Nanobody against a Pseudomonadota protein-tyrosine-phosphatase: what the side chains do at the interface

Target, a protein-tyrosine-phosphatase from Pseudomonadota (possibly one domain of it): MRVLFVCLGNICRSPTAEAVLRQRLQQAGLAERIEVDSAGTGDWHVGKAPDPRTQEAASRRGYDLSGLRGRQVSADDFSRFDLVLAMDGANLRDLQRMRPAQARGELDLYLRRYDLAVDEVPDPYYGGTEGFEQVLDLLEQASDALLIELKGRL
Starting binder, a 125-residue nanobody (VHH): QVQLVESGGGLVQAGGSLRLSCAASGRTDSIVAFGWFRQAPGKEREFVAAIMVSDGRTYYADSVKGRFTISRDNAKNTVYLQMNSLKPEDTAVYYCAALARTVDDDGYDKLKSYWGQGTQVTVSS

The two are predicted to dock like this:
């Protein structure tokens, strides 16, 4: 079982989603059975570490993003990953354009799939420190629901 | 595909201002975002500012927020970087960048970056 989180740059929202789910998988004893990764639709930040503000906020909750590096999504990802989860509607539309017709993996909008109160992970750029905490709150809630789905699919 | 040409670089005293321009040509209807990056000698290229084509949202690196403004002329496919309150630390080659929809060698859609050749900005103390 393989899960891929996708945003535009792969330095804020999607690496955070990866780290949050990875921690849940480790705590559940599932880290060897379920692979999680993240990628960006764009290529501006390939090879770069996550945004320092994102790393600081995540670190306060015990998530270590420091080893993650940005990468661009490829067509192969849609077959390699069973579930591809977009952070917002623009990410989803770009992924739909990139997805090969023969791809086997599911593609969906992360927060909407799990019926959270908002459909999109907000861009934390405009929210100051509170925006980064809001992103973490949403990703933690969605990750708890996703973990339930993944357990049922094992 | 997409070509980008920067202009407006030069020498300026600390505290001064410069305005950079970037003209885009080619398949400009495929562009989803414009950005500015910079590279000082011996350093990696770093993000400066971006503007989204669809809704005009702007993004800035912390080091330039409040001093630099990115803007776009929709009719001309031209992007600007207004640089105010310049500091010696702003000395770098400034690159215009675009993210555009394209098709890879295997025939799949993707977003690809395109880069200008850069313009030198030098801020003297």

Enzymes of this family remove phosphate groups from tyrosine side chains of proteins. Everything said here about structure or binding comes from computer prediction, and none of it has been measured. Residues are numbered sequentially along each chain as shown, so the nanobody numbers may differ from those of standard antibody schemes.

The site on the target is mixed. One part is a loop with target Thr41, Gly42, Asp43 and Trp44, with target Leu8 nearby. Another is a largely nonpolar patch of target Ala75, Phe78, Met98 and Pro100. Between them sit two charged residues, target Asp94 and Arg97. At the edge are target Arg53, Asp123, Tyr125 and Tyr126.

In the starting model, the binder's CDR3 does much of the work. Binder Leu99 sits against target Gly42 and Trp44, binder Arg101 forms a salt bridge with target Asp94 while lying close to the like-charged target Arg97, and binder Tyr108 touches target Ala75 and Pro100. Binder Leu111 contacts target Thr41, Gly42 and Met98, and binder Ser113 hydrogen-bonds to target Asp43. From CDR2, binder Tyr59 reaches target Asp123, Tyr125 and Tyr126. This is the first working design.

Trial 1 makes four edits: Phe34 to Gly and Gly35 to Phe in CDR1, and Arg101 to Lys and Ser113 to Val in CDR3. Predicted affinity falls steeply, and the working design stays as it was. Positions 34 and 35 only graze target Trp44, whereas Arg101 pairs with target Asp94 and Ser113 hydrogen-bonds to target Asp43. The variant gets no trustworthy placement on the target, so its new contacts can't be read. One likely contributor is Val113, whose nonpolar side chain can't hydrogen-bond to Asp43, but the four edits can't be separated.

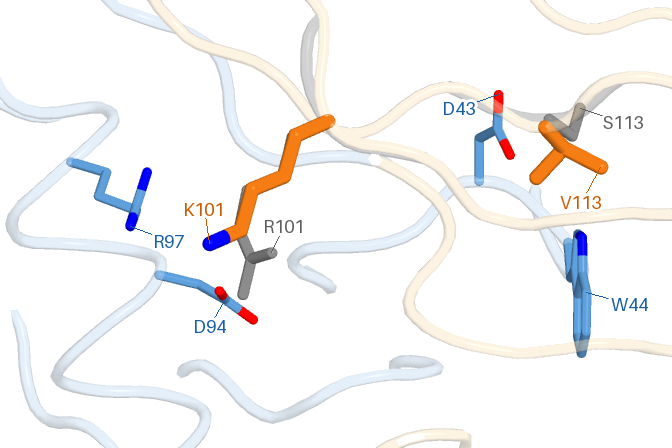
Close-up of Ser113 to Val and Arg101 to Lys near target Asp43, Trp44, Asp94 and Arg97, with the variant laid onto the earlier design's pose; the old side chain is gray, the new one orange and the target's residues blue. Dashes in these pictures mark polar contacts in a single prediction; only those that persist from model to model count as bonds in the text.

Trial 2 combines Tyr59 to Leu in CDR2 with Arg101 to Leu, Asp109 to Trp and Leu111 to Arg in CDR3. The set is predicted to be very harmful, and it is not carried forward. Before the edits, Tyr59 hydrogen-bonds to target Asp123 and lies against target Tyr125 and Tyr126, Asp109 rests on target Arg97, and Leu111 touches target Met98. Afterward the model offers no dependable pose. Arg111 probably hurts by putting a charge where a nonpolar side chain met Met98, though the blame can't be assigned to one edit.

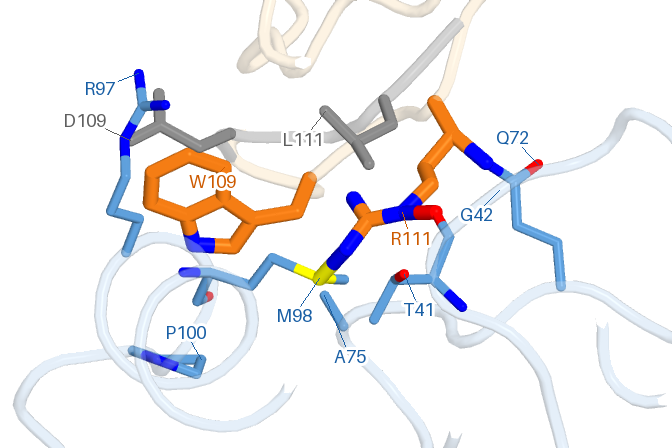
Close-up of Leu111 to Arg and Asp109 to Trp, with target Thr41, Gly42, Gln72, Ala75, Arg97, Met98 and Pro100.

Trial 3 edits Ala50 to Val, Arg57 to Asn and Tyr59 to Thr in CDR2, and Arg101 to Asp in CDR3. Predicted affinity is far lower, so the working design is unchanged. Ala50 sits against target Trp44, Arg57 lies at the fringe of target Asp123 and Tyr126, and Tyr59 makes the contacts described above. Again the binder can't be placed with any certainty. Asp101 would bring a negative charge toward target Asp94, where Arg101 had an opposite one, and that may be part of the loss.

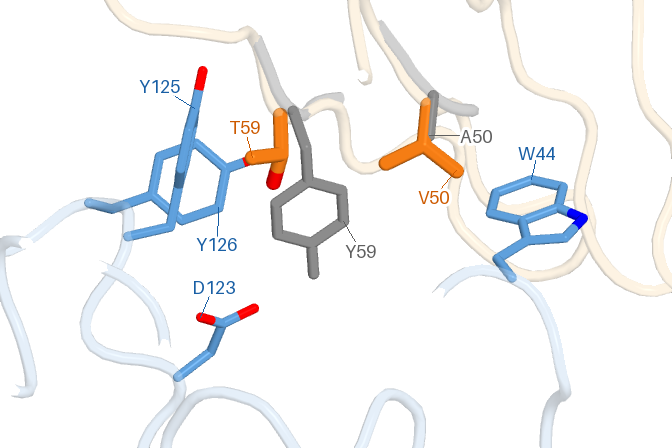
Close-up of Tyr59 to Thr and Ala50 to Val near target Trp44, Asp123, Tyr125 and Tyr126, with the variant laid onto the earlier design's pose.

Trial 4 brings Gly35 to Asp, Arg57 to Thr, Tyr59 to Arg and Arg101 to Gly. The combination is expected to reduce affinity severely, and the working design remains in place. Arg59 lacks the aromatic ring that Tyr59 lays against target Tyr125 and Tyr126, and Gly101 has no side chain to meet target Asp94 or Arg97. Losing both is a plausible reason for the drop, but with four edits and no reliable pose it stays a guess.

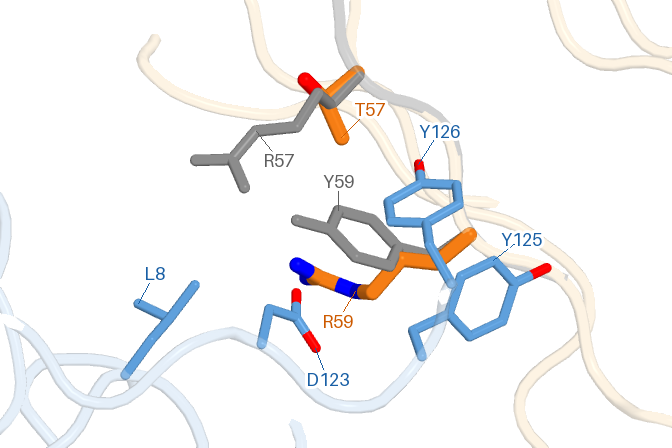
Close-up of Tyr59 to Arg and Arg57 to Thr near target Leu8, Asp123, Tyr125 and Tyr126, with the variant laid onto the earlier design's pose.

Trial 5 is a single edit in CDR3, Tyr108 to Phe. Predicted affinity rises, and the edited binder becomes the working design. Tyr108 touches target Ala75 and Pro100. Phe108 instead lies against target Ser74, Ala75, Phe78 and Met98. The likely reason is polarity: phenylalanine keeps the ring but drops the hydroxyl, which suits a mostly nonpolar patch. The gain comes even though the backbone hydrogen bond from binder Tyr60 to target Tyr125 disappears from the model.

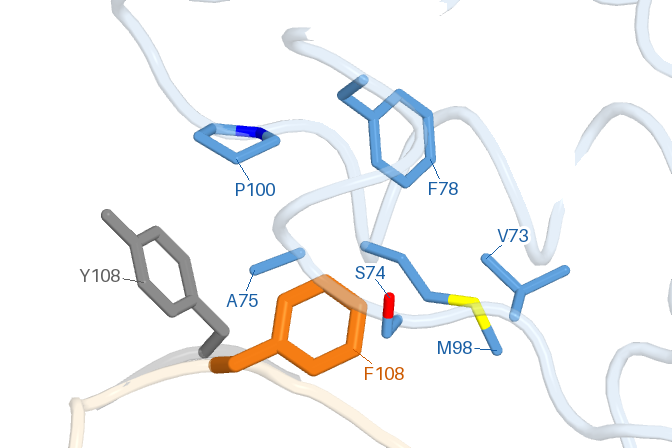
Close-up of Tyr108 to Phe, with target Val73, Ser74, Ala75, Phe78, Met98 and Pro100.

Trial 6 tests Leu111 to Ile alone, also in CDR3. It is predicted to be very harmful, and the working design keeps Leu111. That leucine touches target Thr41, Gly42 and Met98, and its backbone hydrogen-bonds to target Gln72. With Ile111 the modelled complex loses any trusted arrangement. The two side chains are the same size and equally nonpolar, so the contacts don't explain so large a fall.

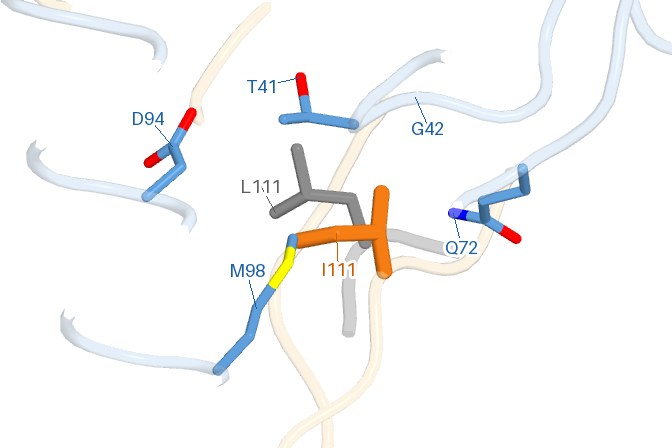
Close-up of Leu111 to Ile near target Thr41, Gly42, Gln72, Asp94 and Met98, with the variant laid onto the earlier design's pose.

Trial 7 makes four CDR3 edits together: Arg101 to Phe, Val103 to Leu, Asp109 to Glu and Leu111 to Ile. Predicted affinity is higher, and all four are carried forward. In the working design of the time, Arg101 no longer shows its salt bridge and simply lies against the like-charged target Arg97. Phe101 contacts target Asp94, Arg97 and Met98. Glu109 forms a salt bridge with target Arg97, which Asp109 had only grazed. Ile111 touches target Thr41, Asp94 and Met98 and keeps the backbone hydrogen bond to Gln72. Position 103 has no steady contact before or after. Removing a positive charge beside Arg97 probably helps, but the credit belongs to the set. Ile111 is evidently acceptable in this company, despite its failure alone.

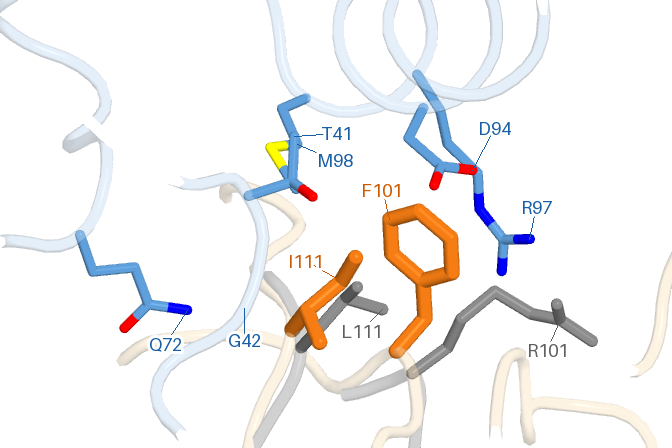
Close-up of Leu111 to Ile and Arg101 to Phe, with target Thr41, Gly42, Gln72, Asp94, Arg97 and Met98.

Trial 8 changes Leu99 to Ala in CDR3. This edit is expected to reduce affinity, and Leu99 is retained. The leucine covers target Gly42 and Trp44, while the alanine reaches only Trp44, and binder Trp115 also loses its contact with that tryptophan. The smaller side chain likely leaves too little nonpolar surface here. A new salt bridge from binder Arg57 to target Asp88 does not make up for it.

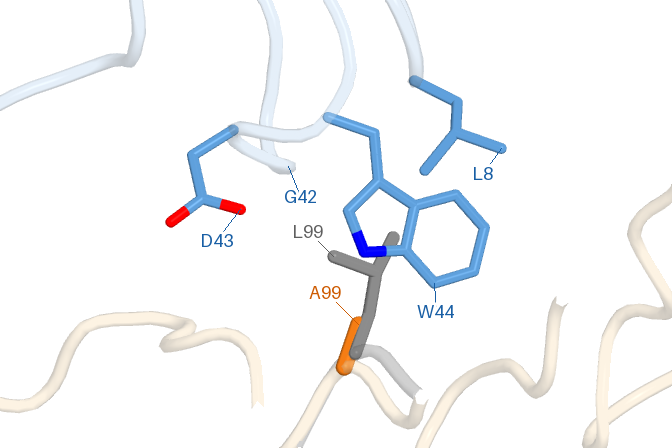
Close-up of Leu99 to Ala, with target Leu8, Gly42, Asp43 and Trp44.

Trial 9 replaces Phe101 with Ser. Predicted affinity collapses, so the working design holds on to Phe101. The ring had been lying against target Asp94, Arg97 and Met98, and the serine variant has no pose worth reading. Since this is a lone edit, the loss does belong to position 101. A small polar side chain probably can't supply the surface that the aromatic one does.

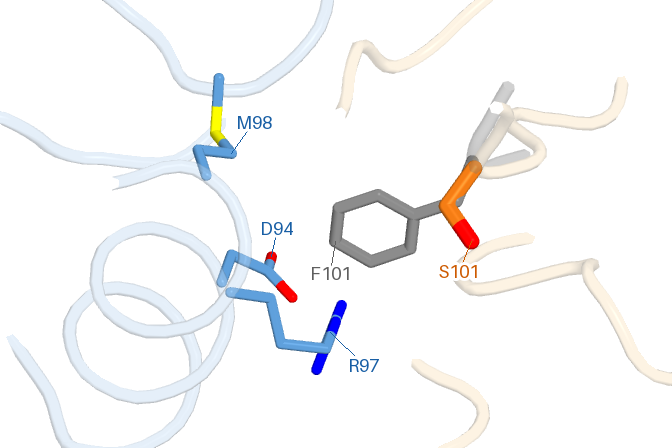
Close-up of Phe101 to Ser, with target Asp94, Arg97 and Met98.

Trial 10 takes Ser54 to Trp in CDR2. Predicted affinity is lower, and Ser54 stays. The serine makes only a glancing approach to target Arg93, whereas the tryptophan lies fully against it. Binder Phe108 also gains neighbors, but binder Tyr59 loses its contact with target Tyr125. Perhaps the bulky side chain disturbs the rest of CDR2. Either way, more contact does not mean better predicted binding.

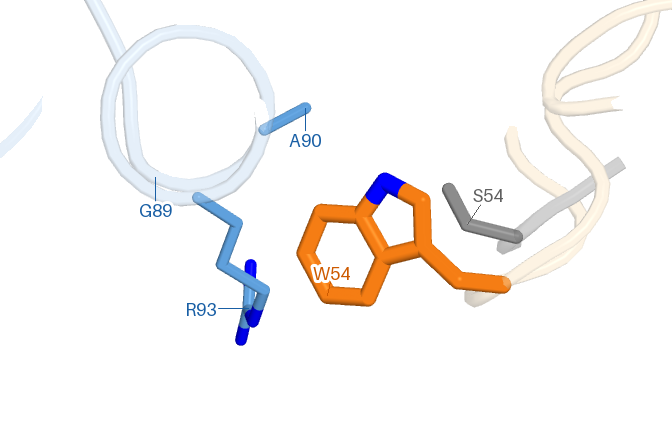
Close-up of Ser54 to Trp, with target Gly89, Ala90 and Arg93.

Trial 11 groups Ala33 to Phe, Ala50 to Trp, Ala97 to Val and Phe108 to Leu. The group is predicted to be strongly harmful and is dropped. Ala33, Ala50 and Ala97 all lie at or near target Trp44, and Phe108 meets target Ala75 and Pro100. The model finds no convincing placement for the variant. Three larger side chains around one tryptophan may simply crowd it, but the loss of the ring at 108 can't be ruled out.

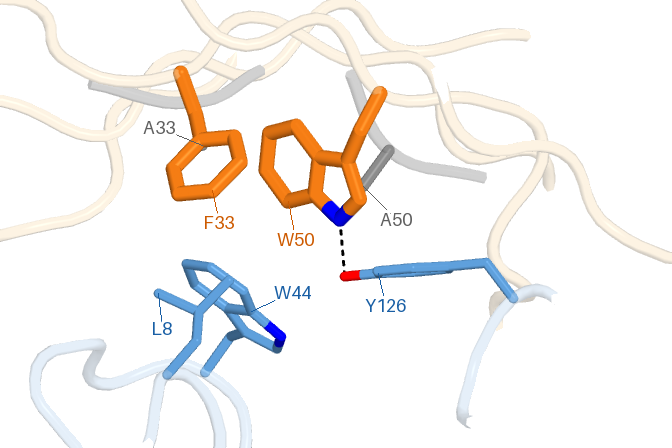
Close-up of Ala50 to Trp and Ala33 to Phe, with target Leu8, Trp44 and Tyr126.

Trial 12 is Gly35 to Ser in CDR1. The edit is expected to reduce affinity, and Gly35 remains. Gly35 hardly meets target Trp44. Ser35 does rest against it, but binder Trp115 loses its own contact with the same residue. The inference is one of size: even a small side chain at 35 seems to take space that is better left free.

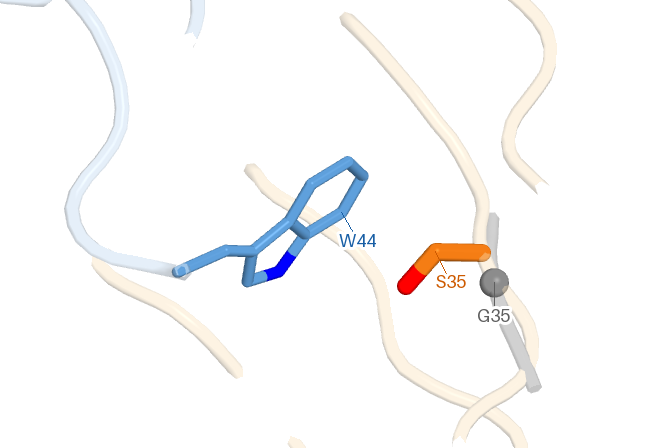
Close-up of Gly35 to Ser, with target Trp44.

Trial 13 shortens the acid at position 109, Glu109 to Asp. It is predicted to be harmless, with affinity about the same, and the working design keeps Glu109. Both side chains touch target Arg97 and form a salt bridge with it. The shared negative charge is the probable reason that they do equally well.

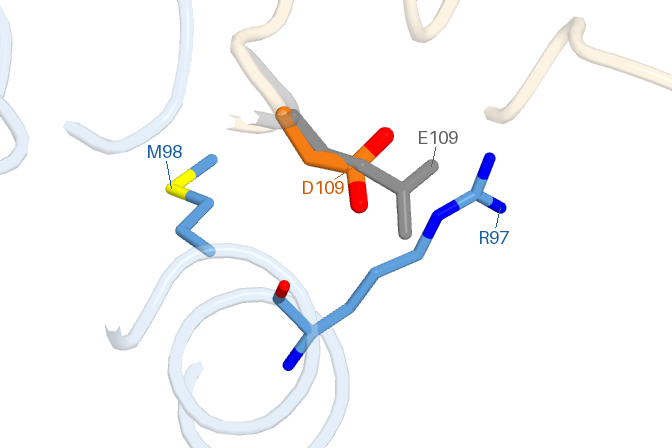
Close-up of Glu109 to Asp, with target Arg97 and Met98.

Trial 14 swaps Ile111 for Tyr. Predicted affinity falls, and Ile111 is kept. On contacts alone this looks surprising: Tyr111 keeps what Ile111 touches, adds target Gly42 and gains a hydrogen bond to target Asp94. Elsewhere, though, binder Phe108 loses target Pro100 and binder Trp115 loses target Trp44. Tyrosine is probably too large here, so its neighbors give up contacts.

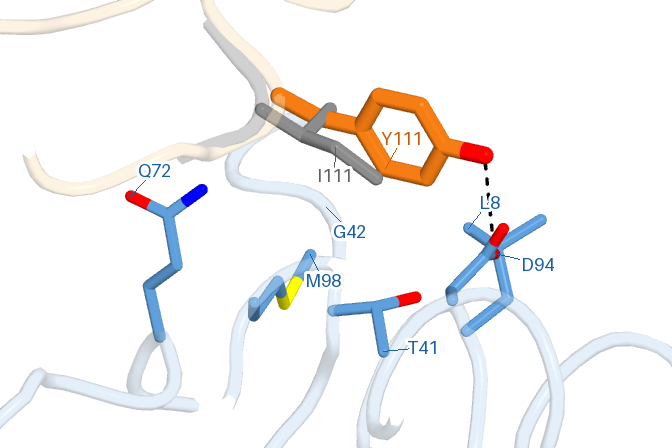
Close-up of Ile111 to Tyr, with target Leu8, Thr41, Gly42, Gln72, Asp94 and Met98.

Trial 15 returns to position 109 with Glu109 to Gly. This one is predicted to be very harmful, and Glu109 stays. The salt bridge with target Arg97 is gone, and Gly109 only brushes target Met98. Binder Tyr59 also loses target Tyr125. Without an acid, target Arg97 is left with no opposite charge from this position, which is the likely cause.

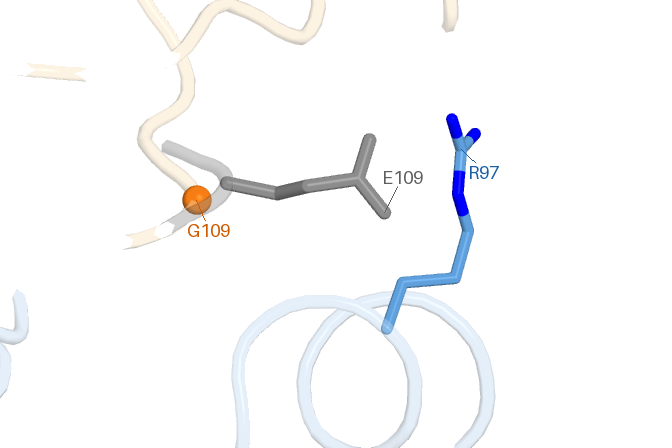
Close-up of Glu109 to Gly, with target Arg97.

Trial 16 edits the next residue, Lys110 to Pro. The edit is predicted to be helpful, and Pro110 enters the working design. Lys110 has no steady partner on the target, and Pro110 does little more than approach target Met98. Changes elsewhere are mixed: binder Phe108 gains target Ser74, but binder Phe101 loses Met98 and binder Trp115 loses Trp44. The contacts therefore don't account for the gain. Removing an unpaired positive charge may contribute.

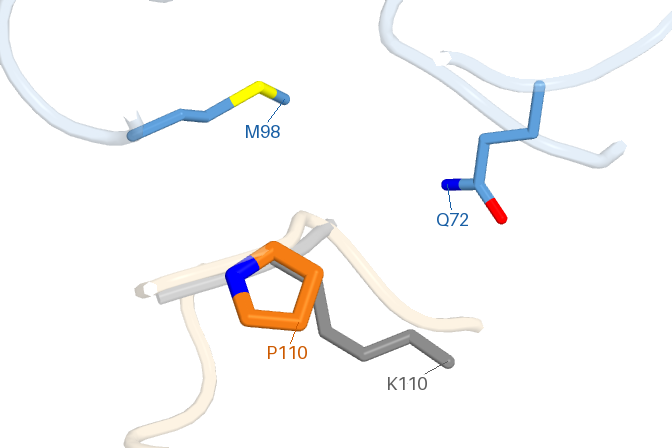
Close-up of Lys110 to Pro, with target Gln72 and Met98.

Trial 17 replaces Pro110 with Met. Predicted affinity stays about level, and the working design retains Pro110. Met110 makes only a faint contact with target Gln72. Binder Phe101 and Trp115 recover the contacts just mentioned, while binder Tyr59 loses its hydrogen bond to target Asp123 and its contact with Tyr126. These shifts may cancel out. Two uncharged side chains performing alike suggests that nothing unique to proline is needed.

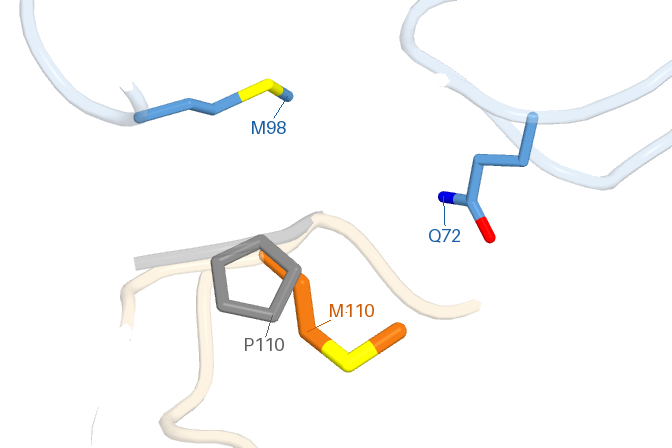
Close-up of Pro110 to Met, with target Gln72 and Met98.

Trial 18 joins Tyr59 to Leu, Leu99 to Ile, Phe101 to Gln and Ser113 to Asp. Predicted affinity is far lower, and the working design stands. Here the modelled binder moves to a different place on the target: Leu59 now meets target Tyr114 and Ala145, Ile99 touches target Lys151, and Asp113 forms a salt bridge with that lysine. Gln101 lacks the ring of Phe101, and Asp113 would put a negative charge beside target Asp43 in the original pose. Either could help to dislodge the binder, but the edits aren't isolated.

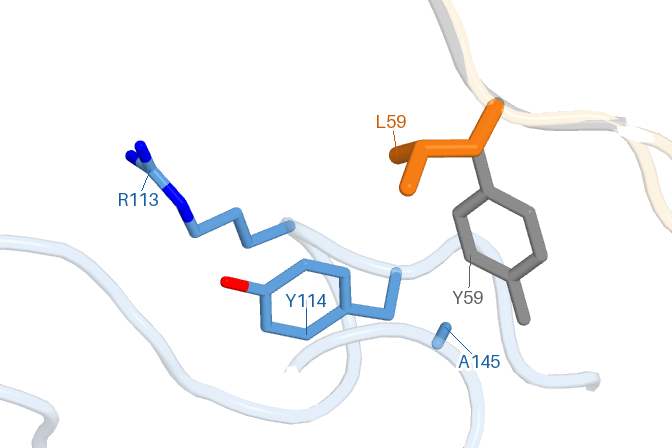
Close-up of Tyr59 to Leu near target Arg113, Tyr114 and Ala145, with the old binder laid onto the new pose.

The best design overall is the one from trial 16: QVQLVESGGGLVQAGGSLRLSCAASGRTDSIVAFGWFRQAPGKEREFVAAIMVSDGRTYYADSVKGRFTISRDNAKNTVYLQMNSLKPEDTAVYYCAALAFTLDDDGFEPIKSYWGQGTQVTVSS

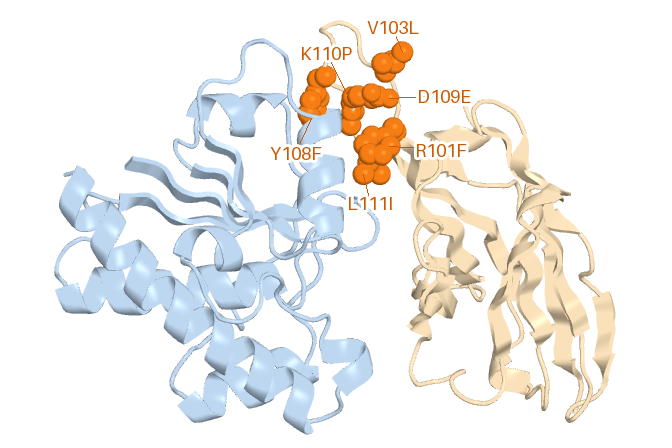
The whole final complex, with the target pale blue, the binder pale orange and the side chains that differ from the start shown as orange spheres.

It differs from the start at six CDR3 positions: Phe101, Leu103, Phe108, Glu109, Pro110 and Ile111. Its predicted affinity is far higher than that of the starting design, though the model is only moderately confident of the interface.

What do the predictions favor in a binder for this target? Mainly a nonpolar CDR3 with one well-placed acid. At position 108 they favor phenylalanine over tyrosine against target Ser74, Ala75, Phe78 and Met98. At 101 they favor phenylalanine beside target Asp94 and Arg97; serine fails there on its own, and the other replacements fail only in mixed sets. At 109 an acid suits target Arg97, with glutamate and aspartate about equal and glycine much worse. At 99, leucine is better than alanine over target Gly42 and Trp44.

Position 111 wants a nonpolar side chain of moderate size. Tyrosine is worse, and isoleucine succeeds only alongside other edits, so its effect depends on context. At 110, an uncharged residue is favored over lysine. Tyr59, against target Asp123, Tyr125 and Tyr126, and Ser113, at target Asp43, are best kept, although every edit to them came in a group and the evidence is weaker.

As for what to avoid, the predictions disfavor adding bulk at 35 near target Trp44 or at 54 near target Arg93. They also warn against judging an edit by its new contacts alone, since several edits gain contacts and still lose predicted affinity.